The binder covers a helical surface of a phage minor structural protein, where leucines and a valine lie among arginines and acidic side chains. It is an 89-residue minibinder, and its second helix makes most of the starting contacts.

Target sequence: MTETLPTWAMLLAAVIGSGATGTFTAWLLKRFDKPTVLDRAVRELLLCRLEDLRHEMVADHHGVADEDLKGRSQRLYDLYHEMGGNGHGTALNQDIQQAPIAPRQ

Starting binder sequence: LSPRLVKLLKRIAKVREQYAVLIKEGKGEVKENSSRDMSDVYAALAEHAIKLKKAPEDKKEGIEDEMEAGIKKHEKLIKALEKAKAAQN

This is the structural model for those sequences.
């Protein structure tokens, strides 16, 4: 099947950026004509951003999450949860919240 | 989607990409501030999507105005961050 993607699905894929996550989200968004599809799309974007933040914590901050990072993660998670997200987003936020605020020596 | 909302989403996608470049190429505070601002882009998108879902048709223009104001704010922040990145190198 070679259906053209709706314009909004292409735009949301661009907001996510590149890679497999963007392609998956674009596939989900091809059903945009229903309100629940938009909710799913935004939820997926929030989940991908939470994954990015956890990756930054591990890769760039060596497992440390300062109060600003914890605050950003919690805000994104609260929106994710309000839009019906669970499971994976909860675990990502928990990892960030449980991380130390300062490096151990 | 309205034609205005589609145009706003295209501008948001550009803003996100500009922040992604700043995160990839920037160092120190440029990278950190760009990551923070990018998270704000995603949070604002989610908040506006929730509002648009609940809003009566005659209130949607106001929400789109808020989206546009946020985009203009980010465009200014990106210019400042690009200048700061150039000063680092």
């Amino acid at each position: 099947m070679t259906e053209t993607l709706p314009t909004w699905a292409m735009l949301l894929a661009a907001v996510i950026g590149s890679g497999a996550t963007g392609t998956f989200t674009a596939w989900l968004l091809k059903r945009f004509d229903k309100p629940t599809v938009l909710d799913r799309a935004v939820r997926e974007l929030l989940l991908c951003r939470l994954e990015d933040l956890r990756h930054e914590m591990v890769a760039d901050h060596h497992g440390v999450a300062d109060e600003d990072l914890k605050g950003r993660s919690q805000r994104l998670y609260d929106l994710y949860h309000e839009m019906g997200g669970n499971g994976h987003g909860t675990a990502l936020n928990q990892d960030i919240q449980q991380a130390p605020i300062a490096p151990r020596q | 989607l309205s034609p205005r909302l589609v145009k706003l989403l295209k501008r948001i996608a550009k803003v996100r990409e500009q922040y992604a470049v700043l995160i990839k190429e920037g160092k120190g505070e440029v990278k950190e501030n760009s990551s923070r601002d990018m998270s704000d882009v995603y949070a604002a998108l989610a908040e506006h999507a929730i509002k648009l879902k609940k809003a009566p048709e005659d209130k949607k223009e106001g929400i789109e105005d808020e989206m546009e104001a946020g985009i203009k704010k980010h465009e200014k922040l990106i210019k400042a961050l690009e200048k700061a990145k150039a000063a680092q190198n």

Every structure and binding outcome here is a prediction from a modelled interface, with nothing measured. Each trial makes one swap in the template, meaning the best design so far.

Problem: Binder E32, in helix 2, hydrogen-bonds to target H61. Where does the E32I variant stand relative to the template in predicted binding?

Solution: Behind it. Isoleucine only grazes H61, and the salt bridge from binder K31 to target D60 also disappears. A hydrocarbon side chain cannot replace the hydrogen bond, which probably steadies this polar edge.

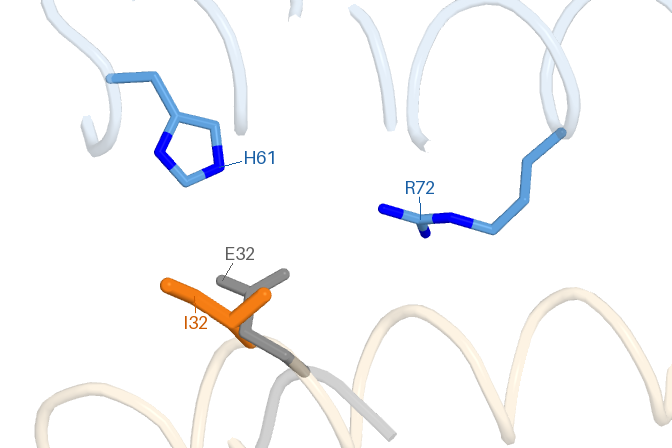
E32I near target H61 and R72, with the old side chain gray, the new one orange and target residues blue. Throughout, dashed lines are the polar contacts of just the one model drawn; only those that persist from model to model count as bonds in the text.

Problem: Binder A43, in helix 2, rests against target R75. Would the A43V variant be expected to outcompete the template?

Solution: No, plausibly it would lose. Valine reaches target L76 and L79 as well as R75, so the contacts alone do not explain the loss. Its branched side chain may crowd the site or suit the helix less well.

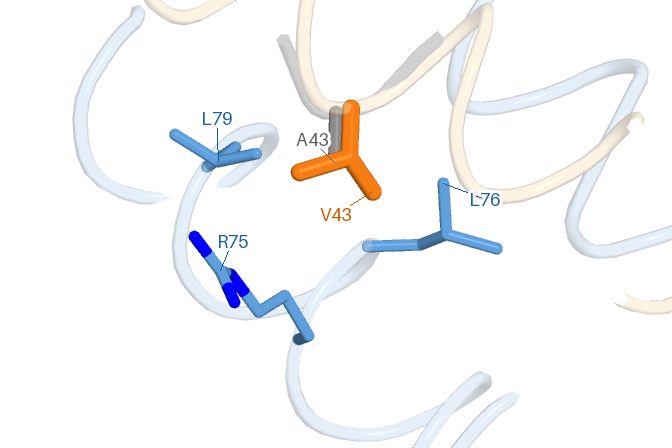
A43V with target R75, L76 and L79.

Problem: Binder R36, in helix 2, forms a salt bridge with target D68 and lies against both it and the like-charged target R72. Does R36Y damage predicted binding?

Solution: It does, severely. The model cannot place the variant with confidence, so its contacts are unknown. Losing the charge pair with D68 is a likely cause.

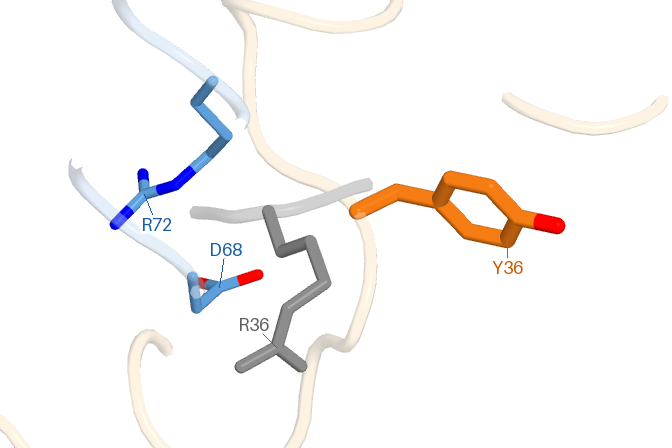
R36Y with target D68 and R72.

Problem: Binder E47, in helix 2, makes a salt bridge with target R75 and leans on target L79. Does computed binding rise after E47W?

Solution: No, it falls. Tryptophan just brushes L79, while binder V6 gains contact with target T7. Neither appears to make up for the missing salt bridge.

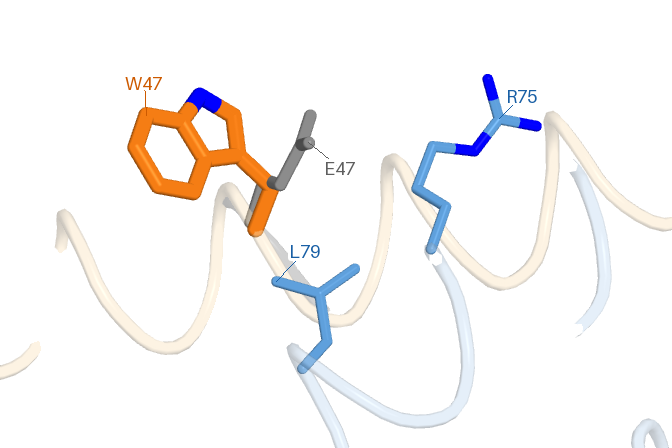
E47W with target R75 and L79.

Problem: E47R reverses the charge of that same binder glutamate beside target R75 and L79. Does it leave predicted affinity intact?

Solution: No, predicted affinity drops. Arginine keeps the L79 contact, but the salt bridge is gone and binder A43 no longer rests on R75. Both swaps here suggest that R75 needs a negative partner.

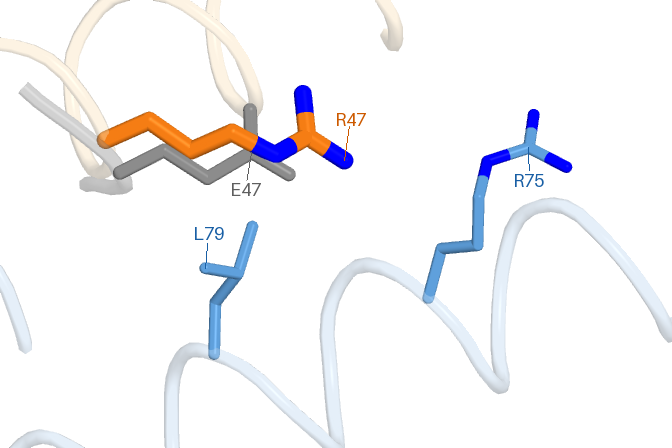
E47R with target R75 and L79.

Problem: Binder S35, in helix 2, hydrogen-bonds to target R49, E56 and R72, and its backbone also bonds to R49. Where does S35Y stand against the template in modelled binding?

Solution: Far behind, with no reliable placement on the target. Serine holds its hydroxyl close to the backbone, whereas tyrosine carries it beyond a large ring that probably cannot fit this polar network.

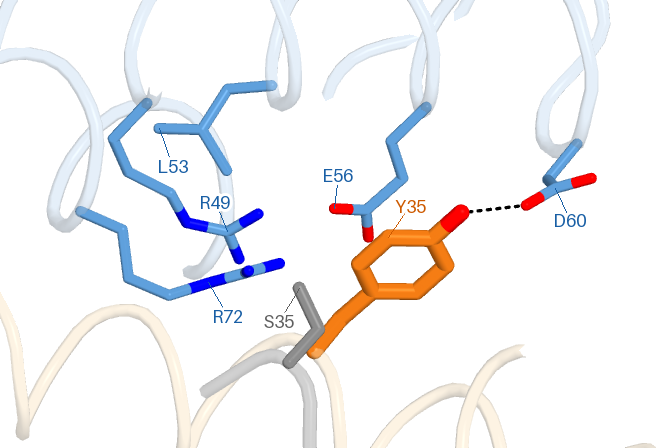
S35Y among target R49, L53, E56, D60 and R72.

Problem: Binder R16, in helix 1, lies against target V15 and I16 and hydrogen-bonds to the V15 backbone. Would R16F be predicted to outcompete the template?

Solution: No, it would probably lose. Phenylalanine finds no lasting contact, and the binder shifts on the target. The rigid ring may fit poorly where a flexible chain can settle.

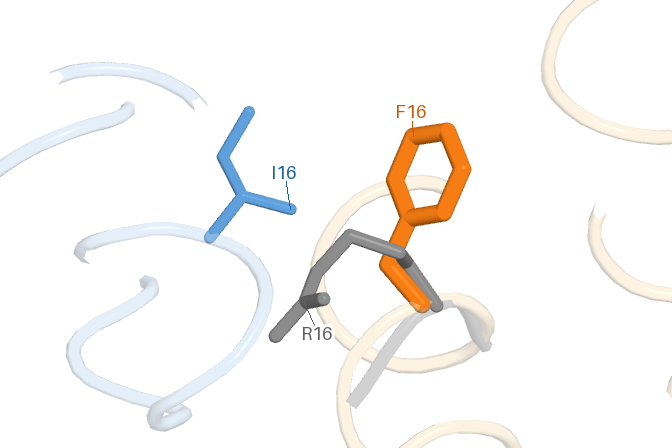
R16F near target I16, with the old binder laid onto the new pose.

Problem: Binder M38, in helix 2, presses against target R49. Assess whether M38A damages predicted binding.

Solution: It doesn't; predicted binding improves, and M38A joins the template. Alanine hardly reaches R49. Trimming the side chain may give that arginine more room among its other partners, and alanine also favors a helix.

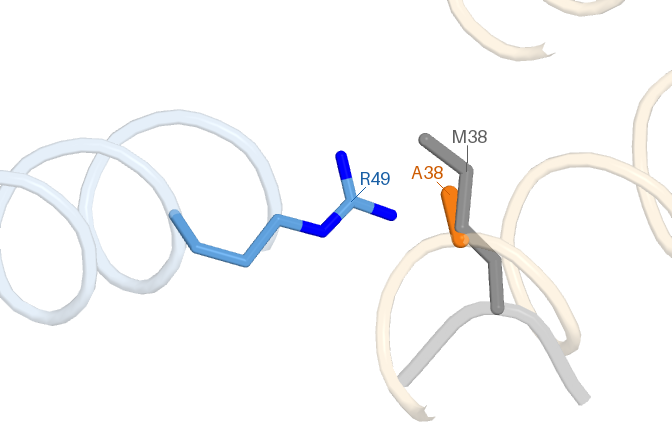
M38A beside target R49.

Problem: In this template, binder R16 only skims target V15, G19, G22 and L45. Determine whether computed binding rises after R16D.

Solution: No, it falls sharply. Aspartate forms a salt bridge with target R49, and the binder changes position. The new pair may compete with helix 2 for R49, so that a contact attractive by itself unsettles the wider interface.

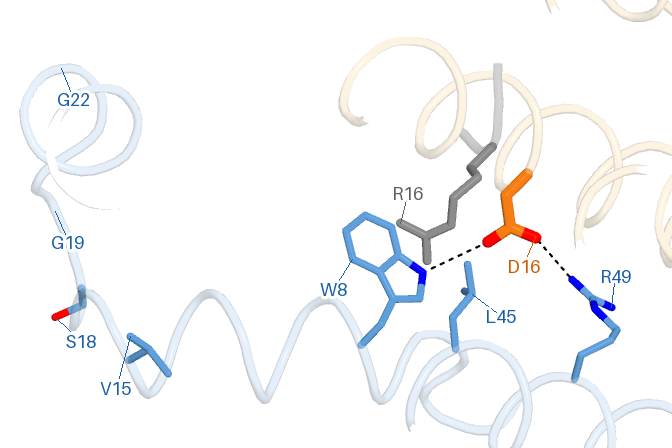
R16D with target residues including V15, G19, G22, L45 and R49.

Problem: Binder R36 still pairs with target D68 and lies along target R72. Does R36I leave modelled affinity intact?

Solution: No, modelled affinity drops steeply, and the binder's placement becomes uncertain. Isoleucine removes the like charge beside R72, but any relief seems small next to losing the long, positive side chain that reaches D68.

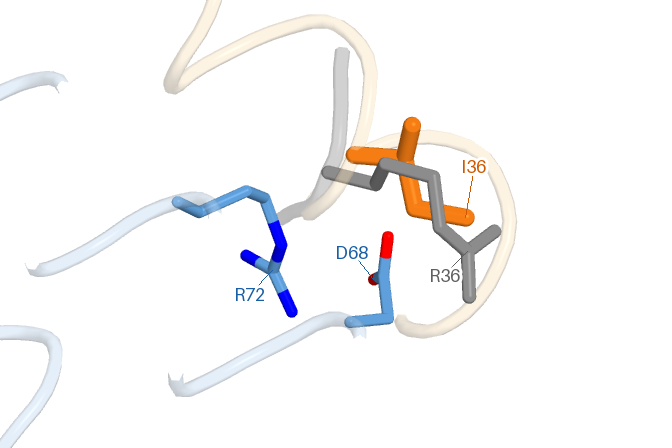
R36I with target D68 and R72, the variant laid onto the earlier design's pose.

Problem: Binder D40, in helix 2, forms a salt bridge with target R75. How does D40S compare with the template in predicted binding?

Solution: It falls behind. Serine, shorter and neutral, keeps no steady hold on the target. R75 apparently benefits from having both binder acids, D40 and E47, around it.

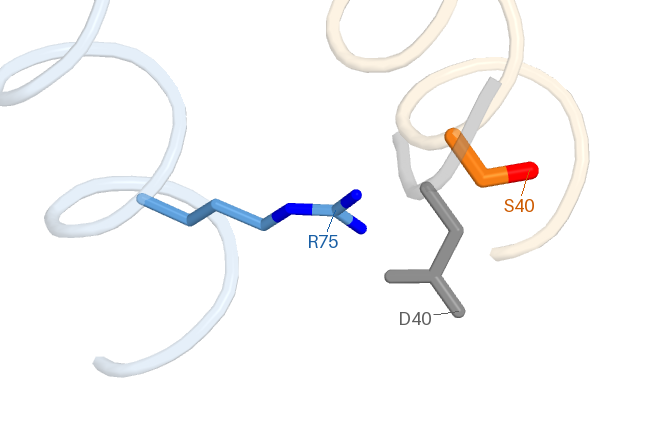
D40S beside target R75.

Problem: R36D puts an acid in place of the binder arginine that bridges to target D68 and touches target R72. Would this variant be expected to outcompete the template?

Solution: No, plausibly it would lose by a wide margin. No dependable arrangement of the complex emerges. Aspartate could in principle attract R72, but it may also repel D68. Tyrosine, isoleucine and aspartate all forfeit the D68 bridge, which is probably their shared weakness.

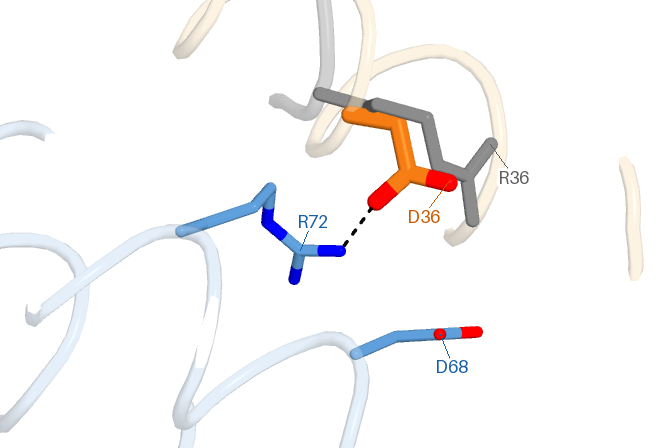
R36D with target D68 and R72.

Problem: Binder A46, in helix 2, sits against target L46 and L79. Does A46G harm computed binding?

Solution: It doesn't; computed binding improves, and A46G is carried forward with M38A. Glycine lightly touches target V42, L79 and M83, while binder A49 now nestles against V42. Removing the methyl group may let the helix settle closer to this hydrophobic patch, outweighing glycine's usual cost to helix stability.

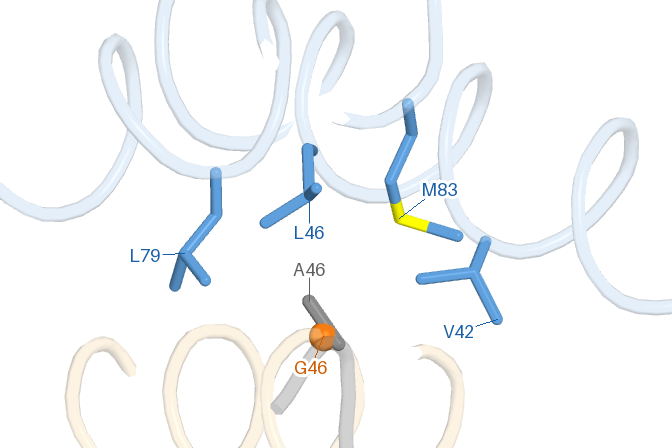
A46G with target V42, L46, L79 and M83.

Problem: Binder R16 now rests on target L45. Does predicted binding rise after R16M?

Solution: Yes, it rises, and R16M enters the template. Methionine makes only faint contact with L45, so the contacts do not explain the gain. A flexible, neutral chain may suit this spot better than a charge or a stiff ring, although the swaps here start from different templates.

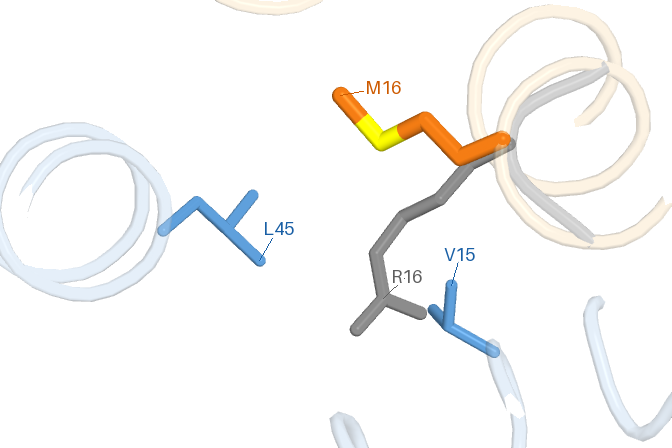
R16M near target V15 and L45, with the old binder laid onto the new pose.

Problem: Binder E29, in helix 2, has no lasting contact with the target. Does E29S leave predicted affinity intact?

Solution: Yes, it is about the same, and the template keeps E29. Serine does not engage the target either, which probably explains the indifference.

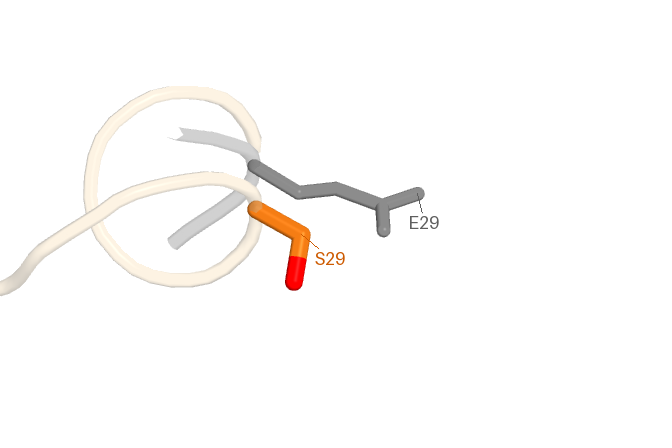
E29S, with no target residue close enough to draw.

Problem: Binder A38 just grazes target R49. Where does A38G stand relative to the template in modelled binding?

Solution: Far behind. Glycine has no steady target contact, and the binder shifts, losing the hydrogen bond from its E32 to target H61 and the salt bridge from its E47 to target R75. Alanine may offer a balance here, less bulky than methionine yet more supportive of the helix than glycine.

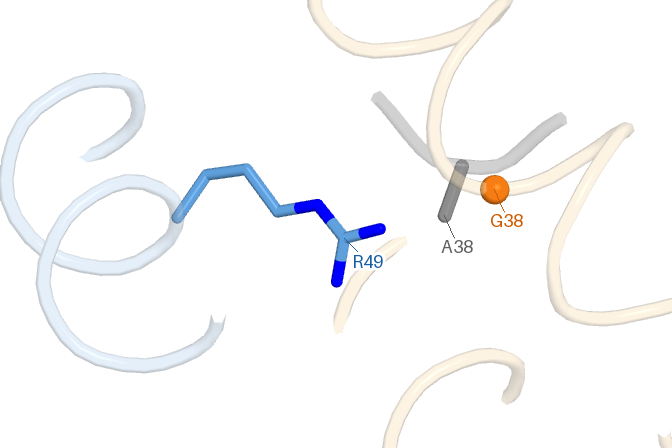
A38G beside target R49.

The best design carries M38A, A46G and R16M. It is predicted to bind far better than the starting design, and its interface is modelled with confidence.

Final binder sequence: LSPRLVKLLKRIAKVMEQYAVLIKEGKGEVKENSSRDASDVYAALGEHAIKLKKAPEDKKEGIEDEMEAGIKKHEKLIKALEKAKAAQN

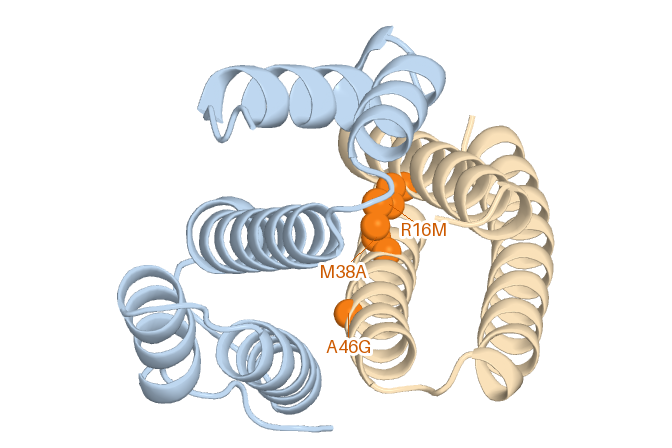
The whole final complex, with the target pale blue, the binder pale orange and the side chains that differ from the start as orange spheres.

The predictions favor a binder whose second helix matches the target's polar groups. That means a small hydrogen-bonding serine at 35 for target R49 and E56, arginine at 36 for target D68, acids at 40 and 47 for target R75, and glutamate at 32 for target H61. Binder K31, S39, Y42, I50, K53 and K54 are among the other final contacts, though no swap tests them.

Elsewhere on that helix they favor small side chains: alanine at 38 and 43, and glycine at 46. At binder position 16, flexible, neutral methionine fares best. They argue against a bulky ring at 35, replacing the arginine at 36, removing either acid beside target R75, valine at 43, phenylalanine or aspartate at 16, and glycine at 38.